User: The target is a cytoplasmic protein from Prevotella: MDGPDSDRILRKAHARSIRNKEQVEQSKICGCFSCCRIFPPSEITDYIPDEPPTAVCPYCNIDSVIGDASGFPITKEFLKKMKKRWF

The starting antibody Fv, with each chain numbered sequentially: VH: EVQLVQSGAEVKKPGSSVKVSCKASGGSFSDHAVSWVRQAPGQGLEWMGGIIPVGGAANYAQKFQGRVTITADESTSTAYMELSSLRSEDTAVYYCARAGEGRNLGAFQALSWGQGTLVTVSS VL: NFMLTQPHSVSESPGKTVTISCTRSSGDIGDFNVYWYQQRPGSAPTTVIYRDSERPSGVPDRFSGSIDSSSNSASLTISGLKTEDEADYYCQSLDRSLISAVFGGGTKLTVL

Folding the sequences together gives this model.
């Protein structure tokens, strides 16, 4: 079920995948909504040179990383919903 | 809705290179993926690669790795596809395409299509 | 890699309904969005279905997209068929493991 409030949540979470270096570094756990892997921010080695930079997933190389400091749940279920909405 | 306008048709000799442009208007450019797709005469669509203009990160189909270079110029809202070492089988219409929302490295999502650029490779 | 298989051609009369299938050879069709493109002769493709079932602005509501998990396929359905619908139709999905798009082989729709 994808009502207007559900889509709004997915859009807000997507915004946290852009220019997110500081938020990702403040997170305890991160997730990629492309490959749906969950990992600590210490595994992130590449950033797109936005201002501020945007994290790249260390496993699939897609700029689809969100950290738990965003306030969104870093769970397989949420990452799969994000994958379907954005990919 | 964004509009994509491509450069004009080209006639090229084998062994040369071609660079096709794709100018976007009517929306933001830098944070939307632009992809390139070609279609040989009488054939289907074939993805070549794509770019996210900010940062210039590009991905290429394995078939074209080493021969294709995709770039973008944020100041002119223009993406480019350059194909080198041209052969007769590279004769095709080349299309750019762009997603309507979101930005993600390497993902092909097409809401808008350019008008196409015919590249003819003949001796 | 995976393949998207479409029928080579379909035909139907004006006013009737046609369905074009797109079967995914590996991986679950429901895990990846499916896109449909219309290409009239001599023209660039245009997107008629975005993300399984969404219609871009300007696409008539007689175009619809659906997913069938049991057959691992997507379908484009065109009701109230018009002669202007005569075109080639391509499905497309994403293969993230290769960071590439995969297109179906295309279906020629003839409106008789």
């Amino acid at each position: 079920m994808d009502g207007p409030d559900s889509d709004r949540i997915l859009r807000k979470a997507h915004a946290r995948s852009i220019r997110n270096k500081e938020q990702v570094e403040q997170s305890k756990i991160c997730g990629c909504f492309s490959c749906c892997r969950i990992f600590p921010p210490s595994e992130i080695t590449d950033y797109i040179p936005d201002e501020p930079p945007t994290a790249v997933c260390p496993y699939c190389n897609i700029d689809s990383v969100i950290g738990d400091a965003s306030g969104f749940p870093i769970t397989k279920e949420f990452l799969k919903k994000m994958k379907k909405r954005w990919f | 809705e964004v509009q994509l306008v491509q450069s004009g048709a080209e006639v090229k000799k084998p062994g040369s290179s071609v660079k096709v442009s794709c100018k976007a208007s009517g929306g933001s450019f830098s944070d939307h993926a632009v992809s390139w797709v070609r279609q040989a005469p009488g054939q289907g669509l074939e993805w070549m690669g794509g770019i996210i203009p900010v940062g210039g990160a590009a991905n290429y189909a394995q078939k074209f790795q080493g021969r294709v270079t995709i770039t973008a110029d944020e100041s002119t809202s223009t993406a480019y596809m350059e194909l080198s070492s041209l052969r007769s089988e590279d004769t095709a219409v080349y299309y750019c395409a762009r997603a309507g929302e979101g930005r993600n490295l390497g993902a092909f999502q097409a809401l808008s299509w350019g008008q196409g650029t015919l590249v003819t490779v003949s001796s | 890699n995976f393949m998207l298989t479409q029928p080579h051609s379909v035909s139907e009369s004006p006013g009737k309904t046609v369905t074009i299938s797109c079967t995914r050879s590996s991986g679950d069709i429901g895990d990846f969005n499916v896109y449909w493109y219309q290409q009239r002769p001599g023209s660039a493709p245009t997107t008629v279905i975005y993300r399984d079932s969404e219609r871009p602005s300007g696409v008539p509501d007689r175009f619809s997209g659906s997913i069938d998990s049991s057959s691992n396929s997507a379908s484009l359905t065109i009701s109230g068929l018009k002669t202007e619908d005569e075109a080639d139709y391509y499905c497309q999905s994403l293969d993230r493991s290769l960071i590439s798009a995969v297109f179906g082989g295309g279906t020629k729709l003839t409106v008789l």

Model: All structures and binding effects here are computational predictions, not experimental measurements.

User: Light-chain N33Y replaces an asparagine that packs against target Lys84 and Phe87 and hydrogen-bonds to their backbones. Is the variant a tighter or a looser binder?

Model: Looser, by prediction, so the start remains the working design. Tyrosine cannot be placed reliably, but is probably too bulky to reproduce those bonds.

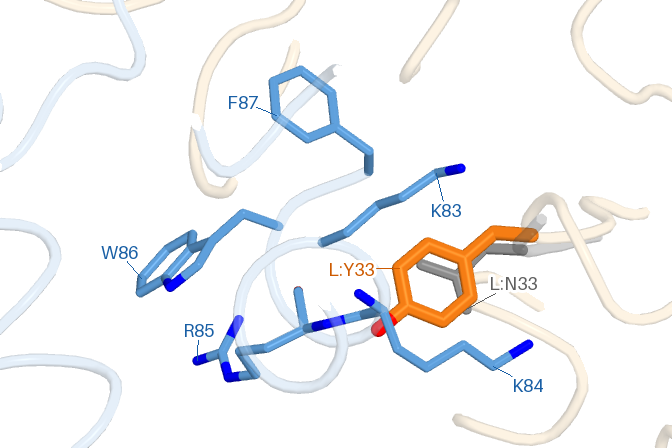
Light-chain N33Y laid onto the earlier pose, with the old side chain gray, the new orange, and target Lys83 through Phe87 blue. Here and below, any dashes link polar atoms that lie close in one sampled model; the text follows the consensus of the predictions, so the two can differ.

User: Heavy-chain R103L and Q109R come together. Arg103 touches target Ile18 and forms salt bridges with Asp50 and Asp63; Gln109 hydrogen-bonds to target Trp86's backbone. In what direction, if any, does binding move?

Model: Downward, as modelled. The pose is uncertain; losing the salt bridges may hurt, though either replacement could be responsible.

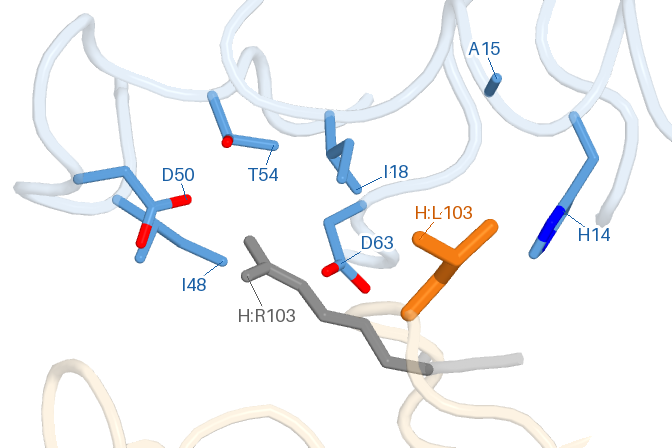
Heavy-chain R103L near target Ile18, Asp50 and Asp63.

User: Heavy-chain I52K replaces a residue grazing target Asp63. Should I expect binding to stay intact or change?

Model: Expect it to stay intact, and isoleucine is retained. Lysine forms a salt bridge with target Asp63, perhaps offset by heavy-chain Glu101 losing its bridge to target Arg11.

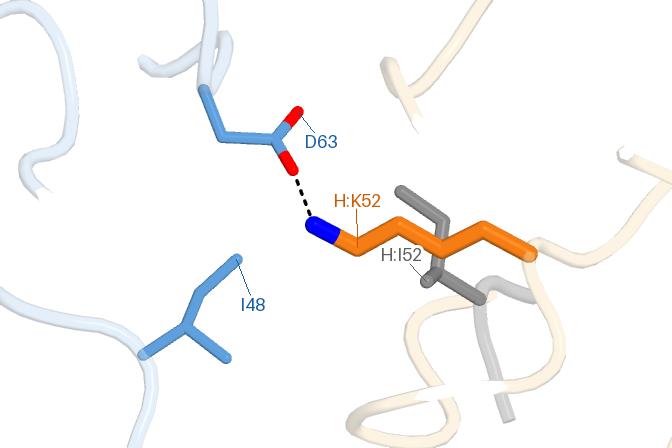
Heavy-chain I52K near target Ile48 and Asp63.

User: Light-chain F32V removes a ring resting against target Lys83. Tighter or looser?

Model: Tighter, by prediction, and it joins the working design. Valine packs against target Phe87 and its backbone hydrogen-bonds to Lys84, while light-chain Asp31 gains a salt bridge to target Lys83. The smaller side chain may let the loop settle closer.

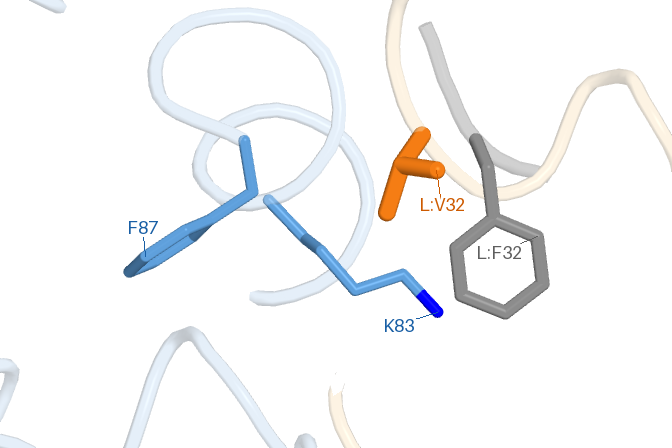
Light-chain F32V near target Lys83 and Phe87.

User: Heavy-chain G55L and A57R replace a glycine brushing target Pro49 and Asp50, and an alanine against target Ile48. Which way does binding move?

Model: Upward, as computed, and both carry forward. Leucine takes over against target Ile48, and arginine forms a salt bridge with target Asp46. Heavy-chain Asn104 also picks up target Phe33, though neighbouring contacts lapse. Hydrophobic packing and charge pairing could each help; the credit cannot be divided.

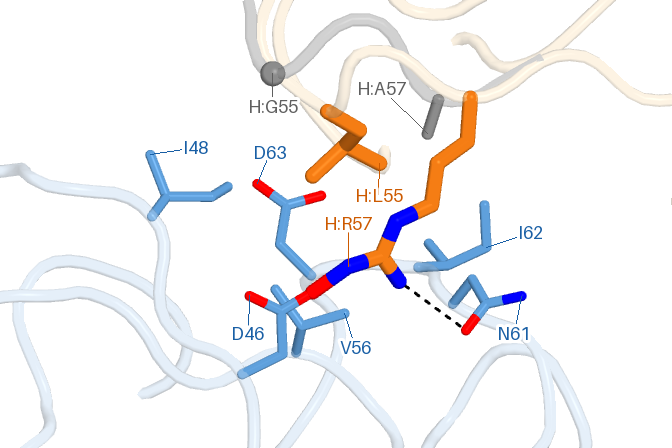
Heavy-chain G55L and A57R near target Asp46 and Ile48, with the old binder laid onto the new pose.

User: Heavy-chain E101Y replaces a glutamate now only skimming target Trp86. Does binding hold or change?

Model: It is predicted to change greatly for the worse. No dependable pose emerges. The glutamate pairs with target Arg11 and Arg85 in the starting design, so its charge may matter.

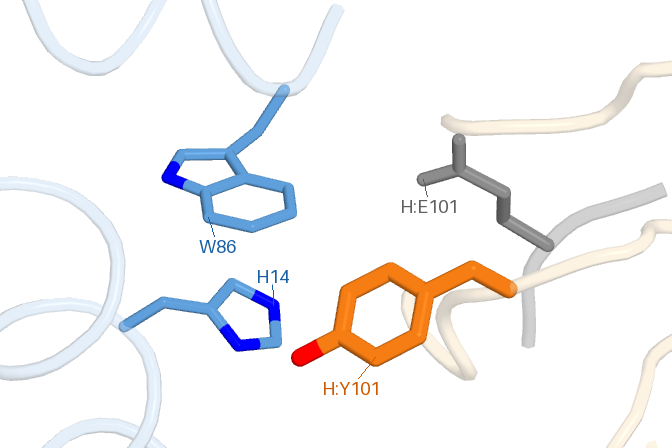
Heavy-chain E101Y near target His14 and Trp86.

User: Light-chain R51N removes a positive charge close to target Arg85. Is this variant tighter or looser?

Model: Looser, as modelled. Asparagine only grazes target Lys84 and Arg85, and light-chain Arg96 loses its packing against target Lys83 and Phe87. Those losses may outweigh any relief from repulsion.

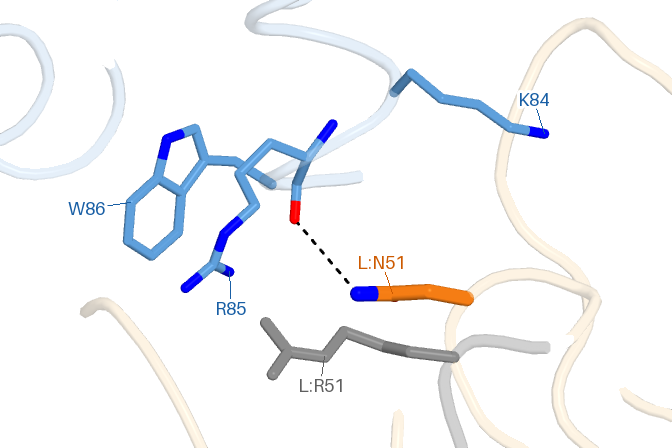
Light-chain R51N near target Lys84, Arg85 and Trp86.

User: Light-chain R51G removes that side chain beside target Arg85 altogether. Where does binding go?

Model: Downward, by prediction. Glycine scarcely reaches target Lys84, and light-chain Gly30 and Val32 lose their backbone bonds to it. Both variants suggest that arginine helps position the surrounding loops.

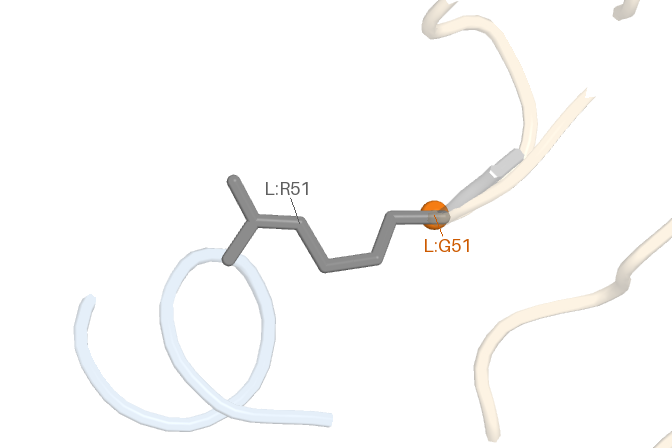
Light-chain R51G, with the old binder laid onto the new pose and no target residue close enough to draw.

User: Heavy-chain N104R accompanies light-chain V32L. Asn104 hydrogen-bonds to target His14 and Asp63's backbone and lies against Phe33 and Phe87; Val32 contacts target Lys84 and Phe87. Is binding intact or changed?

Model: Intact, as computed, and neither is kept. Leucine preserves valine's contacts, while arginine bonds to target Trp86's backbone and packs against Trp86 and Phe87. New packing by light-chain Leu98 may offset contacts lost by light-chain Asp31 and Arg96.

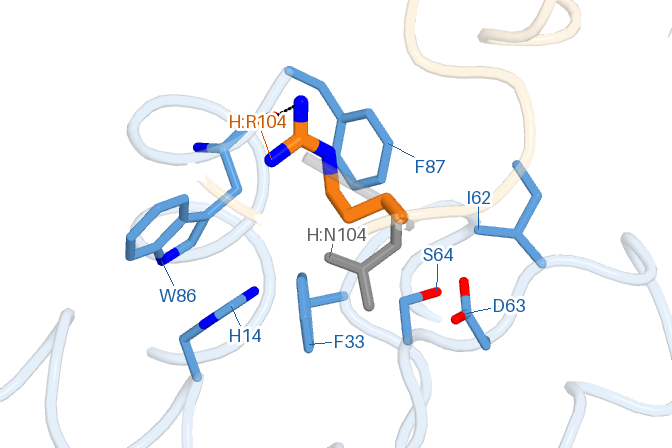
Heavy-chain N104R near target His14, Phe33, Trp86 and Phe87.

User: Heavy-chain L105F and light-chain Y35P replace two residues lightly touching target Phe87. Tighter or looser?

Model: Far looser, by prediction. Phenylalanine meets target Ile62 and its backbone bonds to Asp63, but proline makes no lasting contact, and light-chain Gly30 and Val32 release target Lys84. Proline may distort its loop, although its effect is not isolated.

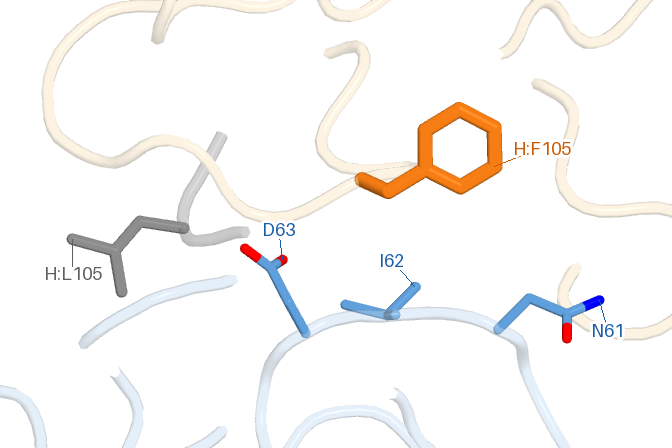
Heavy-chain L105F near target Ile62 and Asp63, with the old binder laid onto the new pose.

User: Heavy-chain N104D puts a charge on the residue bonded to target His14 and Asp63, while light-chain R51K alters the one beside target Arg85. In what direction does binding move?

Model: Sharply downward, as modelled. Aspartate holds no stable contact, and lysine still faces target Arg85. Repulsion from target Asp63 is plausible, but both replacements may contribute.

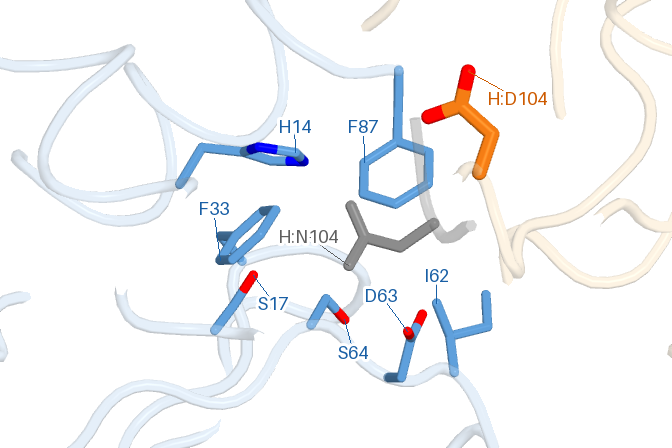
Heavy-chain N104D near target His14, Phe33, Asp63 and Phe87.

User: Light-chain R96L replaces an arginine that hydrogen-bonds to target Ser34 and leans on Lys83 and Phe87. Should I expect binding to hold or change?

Model: Expect a large change for the better; this becomes the working design. Leucine nestles against target Ser34, Ile62 and Phe87, and heavy-chain Ala107 regains contact with target Phe87. This largely hydrophobic patch probably suits leucine better than a positive charge beside target Lys83.

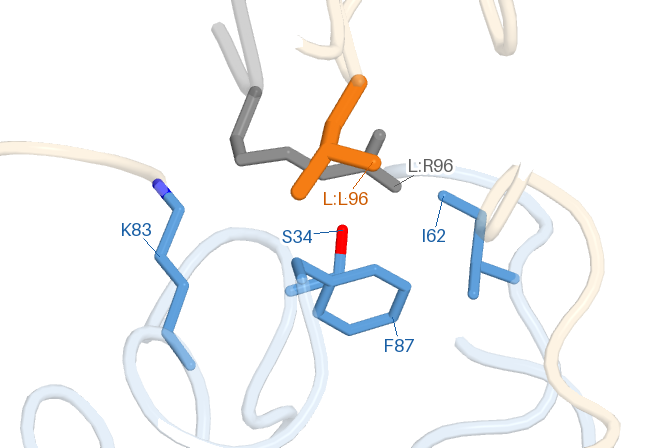
Light-chain R96L near target Ser34, Ile62, Lys83 and Phe87.

User: Heavy-chain Q109A and light-chain L94N replace a glutamine grazing target Trp86 and a leucine against target Phe87. Tighter or looser?

Model: Neither; predicted affinity roughly matches the working design, which stands. Alanine makes no consistent contact, while asparagine hydrogen-bonds to target Phe87's backbone, possibly compensating for lost packing.

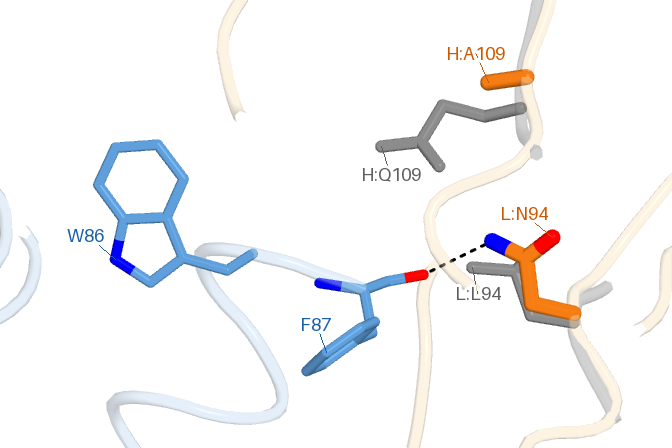
Light-chain L94N and heavy-chain Q109A near target Trp86 and Phe87.

User: Heavy-chain L105T alters a residue whose backbone now bonds to target Asp63. Which way, if any, does binding move?

Model: Computed binding stays put, and leucine remains. Threonine keeps that bond, adds another to target Asp63 and packs against Ile62, while light-chain Arg51 loses packing against target Arg85. The contacts do not readily explain the lack of gain.

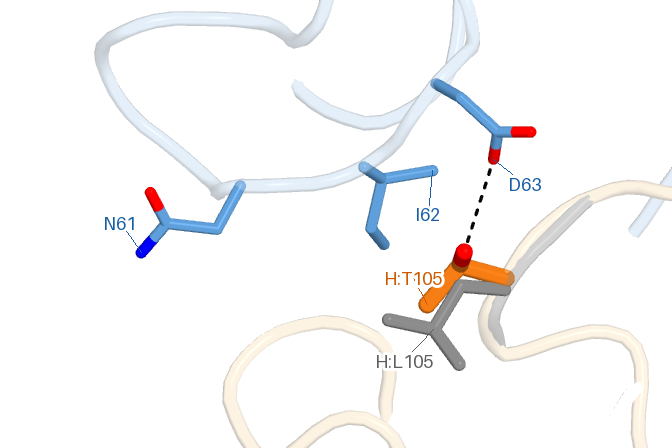
Heavy-chain L105T near target Asn61, Ile62 and Asp63.

User: Heavy-chain R103P replaces an arginine that lies against target Ile18, near Arg19, and pairs with Asp50. Is binding intact or changed?

Model: Changed for the worse, by prediction. Proline merely brushes target His14, so the lost salt bridge and packing are likely costs.

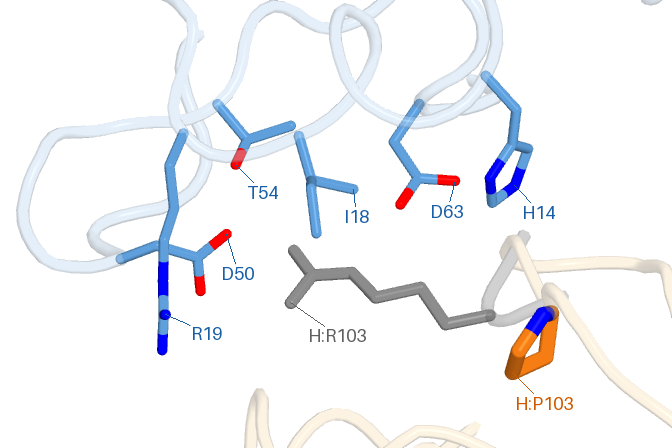
Heavy-chain R103P near target His14, Ile18, Arg19 and Asp50.

User: Which design fares best overall?

Model: The one with heavy-chain G55L and A57R plus light-chain F32V and R96L, predicted to bind far better than the start, with a confidently modelled interface: VH: EVQLVQSGAEVKKPGSSVKVSCKASGGSFSDHAVSWVRQAPGQGLEWMGGIIPVLGRANYAQKFQGRVTITADESTSTAYMELSSLRSEDTAVYYCARAGEGRNLGAFQALSWGQGTLVTVSS VL: NFMLTQPHSVSESPGKTVTISCTRSSGDIGDVNVYWYQQRPGSAPTTVIYRDSERPSGVPDRFSGSIDSSSNSASLTISGLKTEDEADYYCQSLDLSLISAVFGGGTKLTVL

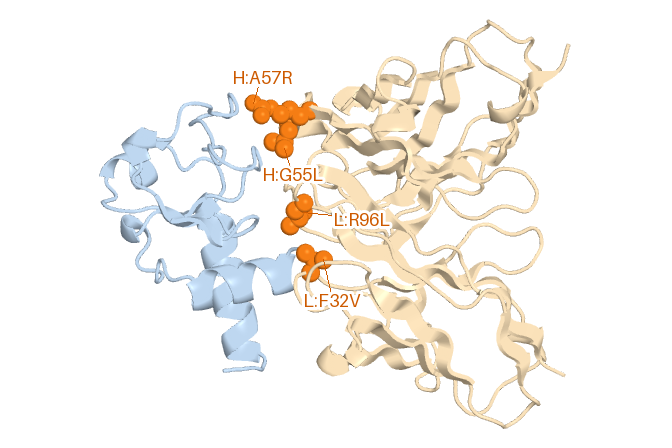
The final complex, with the target pale blue, the binder pale orange and side chains differing from the start as orange spheres.

User: What does this target want from a binder?

Model: The predictions favor surrounding target Phe87 with aliphatic side chains, notably light-chain Val32 and Leu96, and with neutral hydrogen-bonding partners, light-chain Asn33 and heavy-chain Asn104.

They also favor complementary charges. Light-chain Asp31 and Asp52 and heavy-chain Glu101 meet target Lys83, Lys84 and Arg85, respectively. Heavy-chain Arg57 and Arg103 meet target Asp46 and Asp50, with heavy-chain Leu55 covering target Ile48.

They disfavor tyrosine at light-chain 33 or heavy-chain 101, shortening light-chain Arg51, and giving up heavy-chain Arg103. Aspartate at heavy-chain 104 and proline at light-chain 35 also look risky, though each appears only alongside another replacement.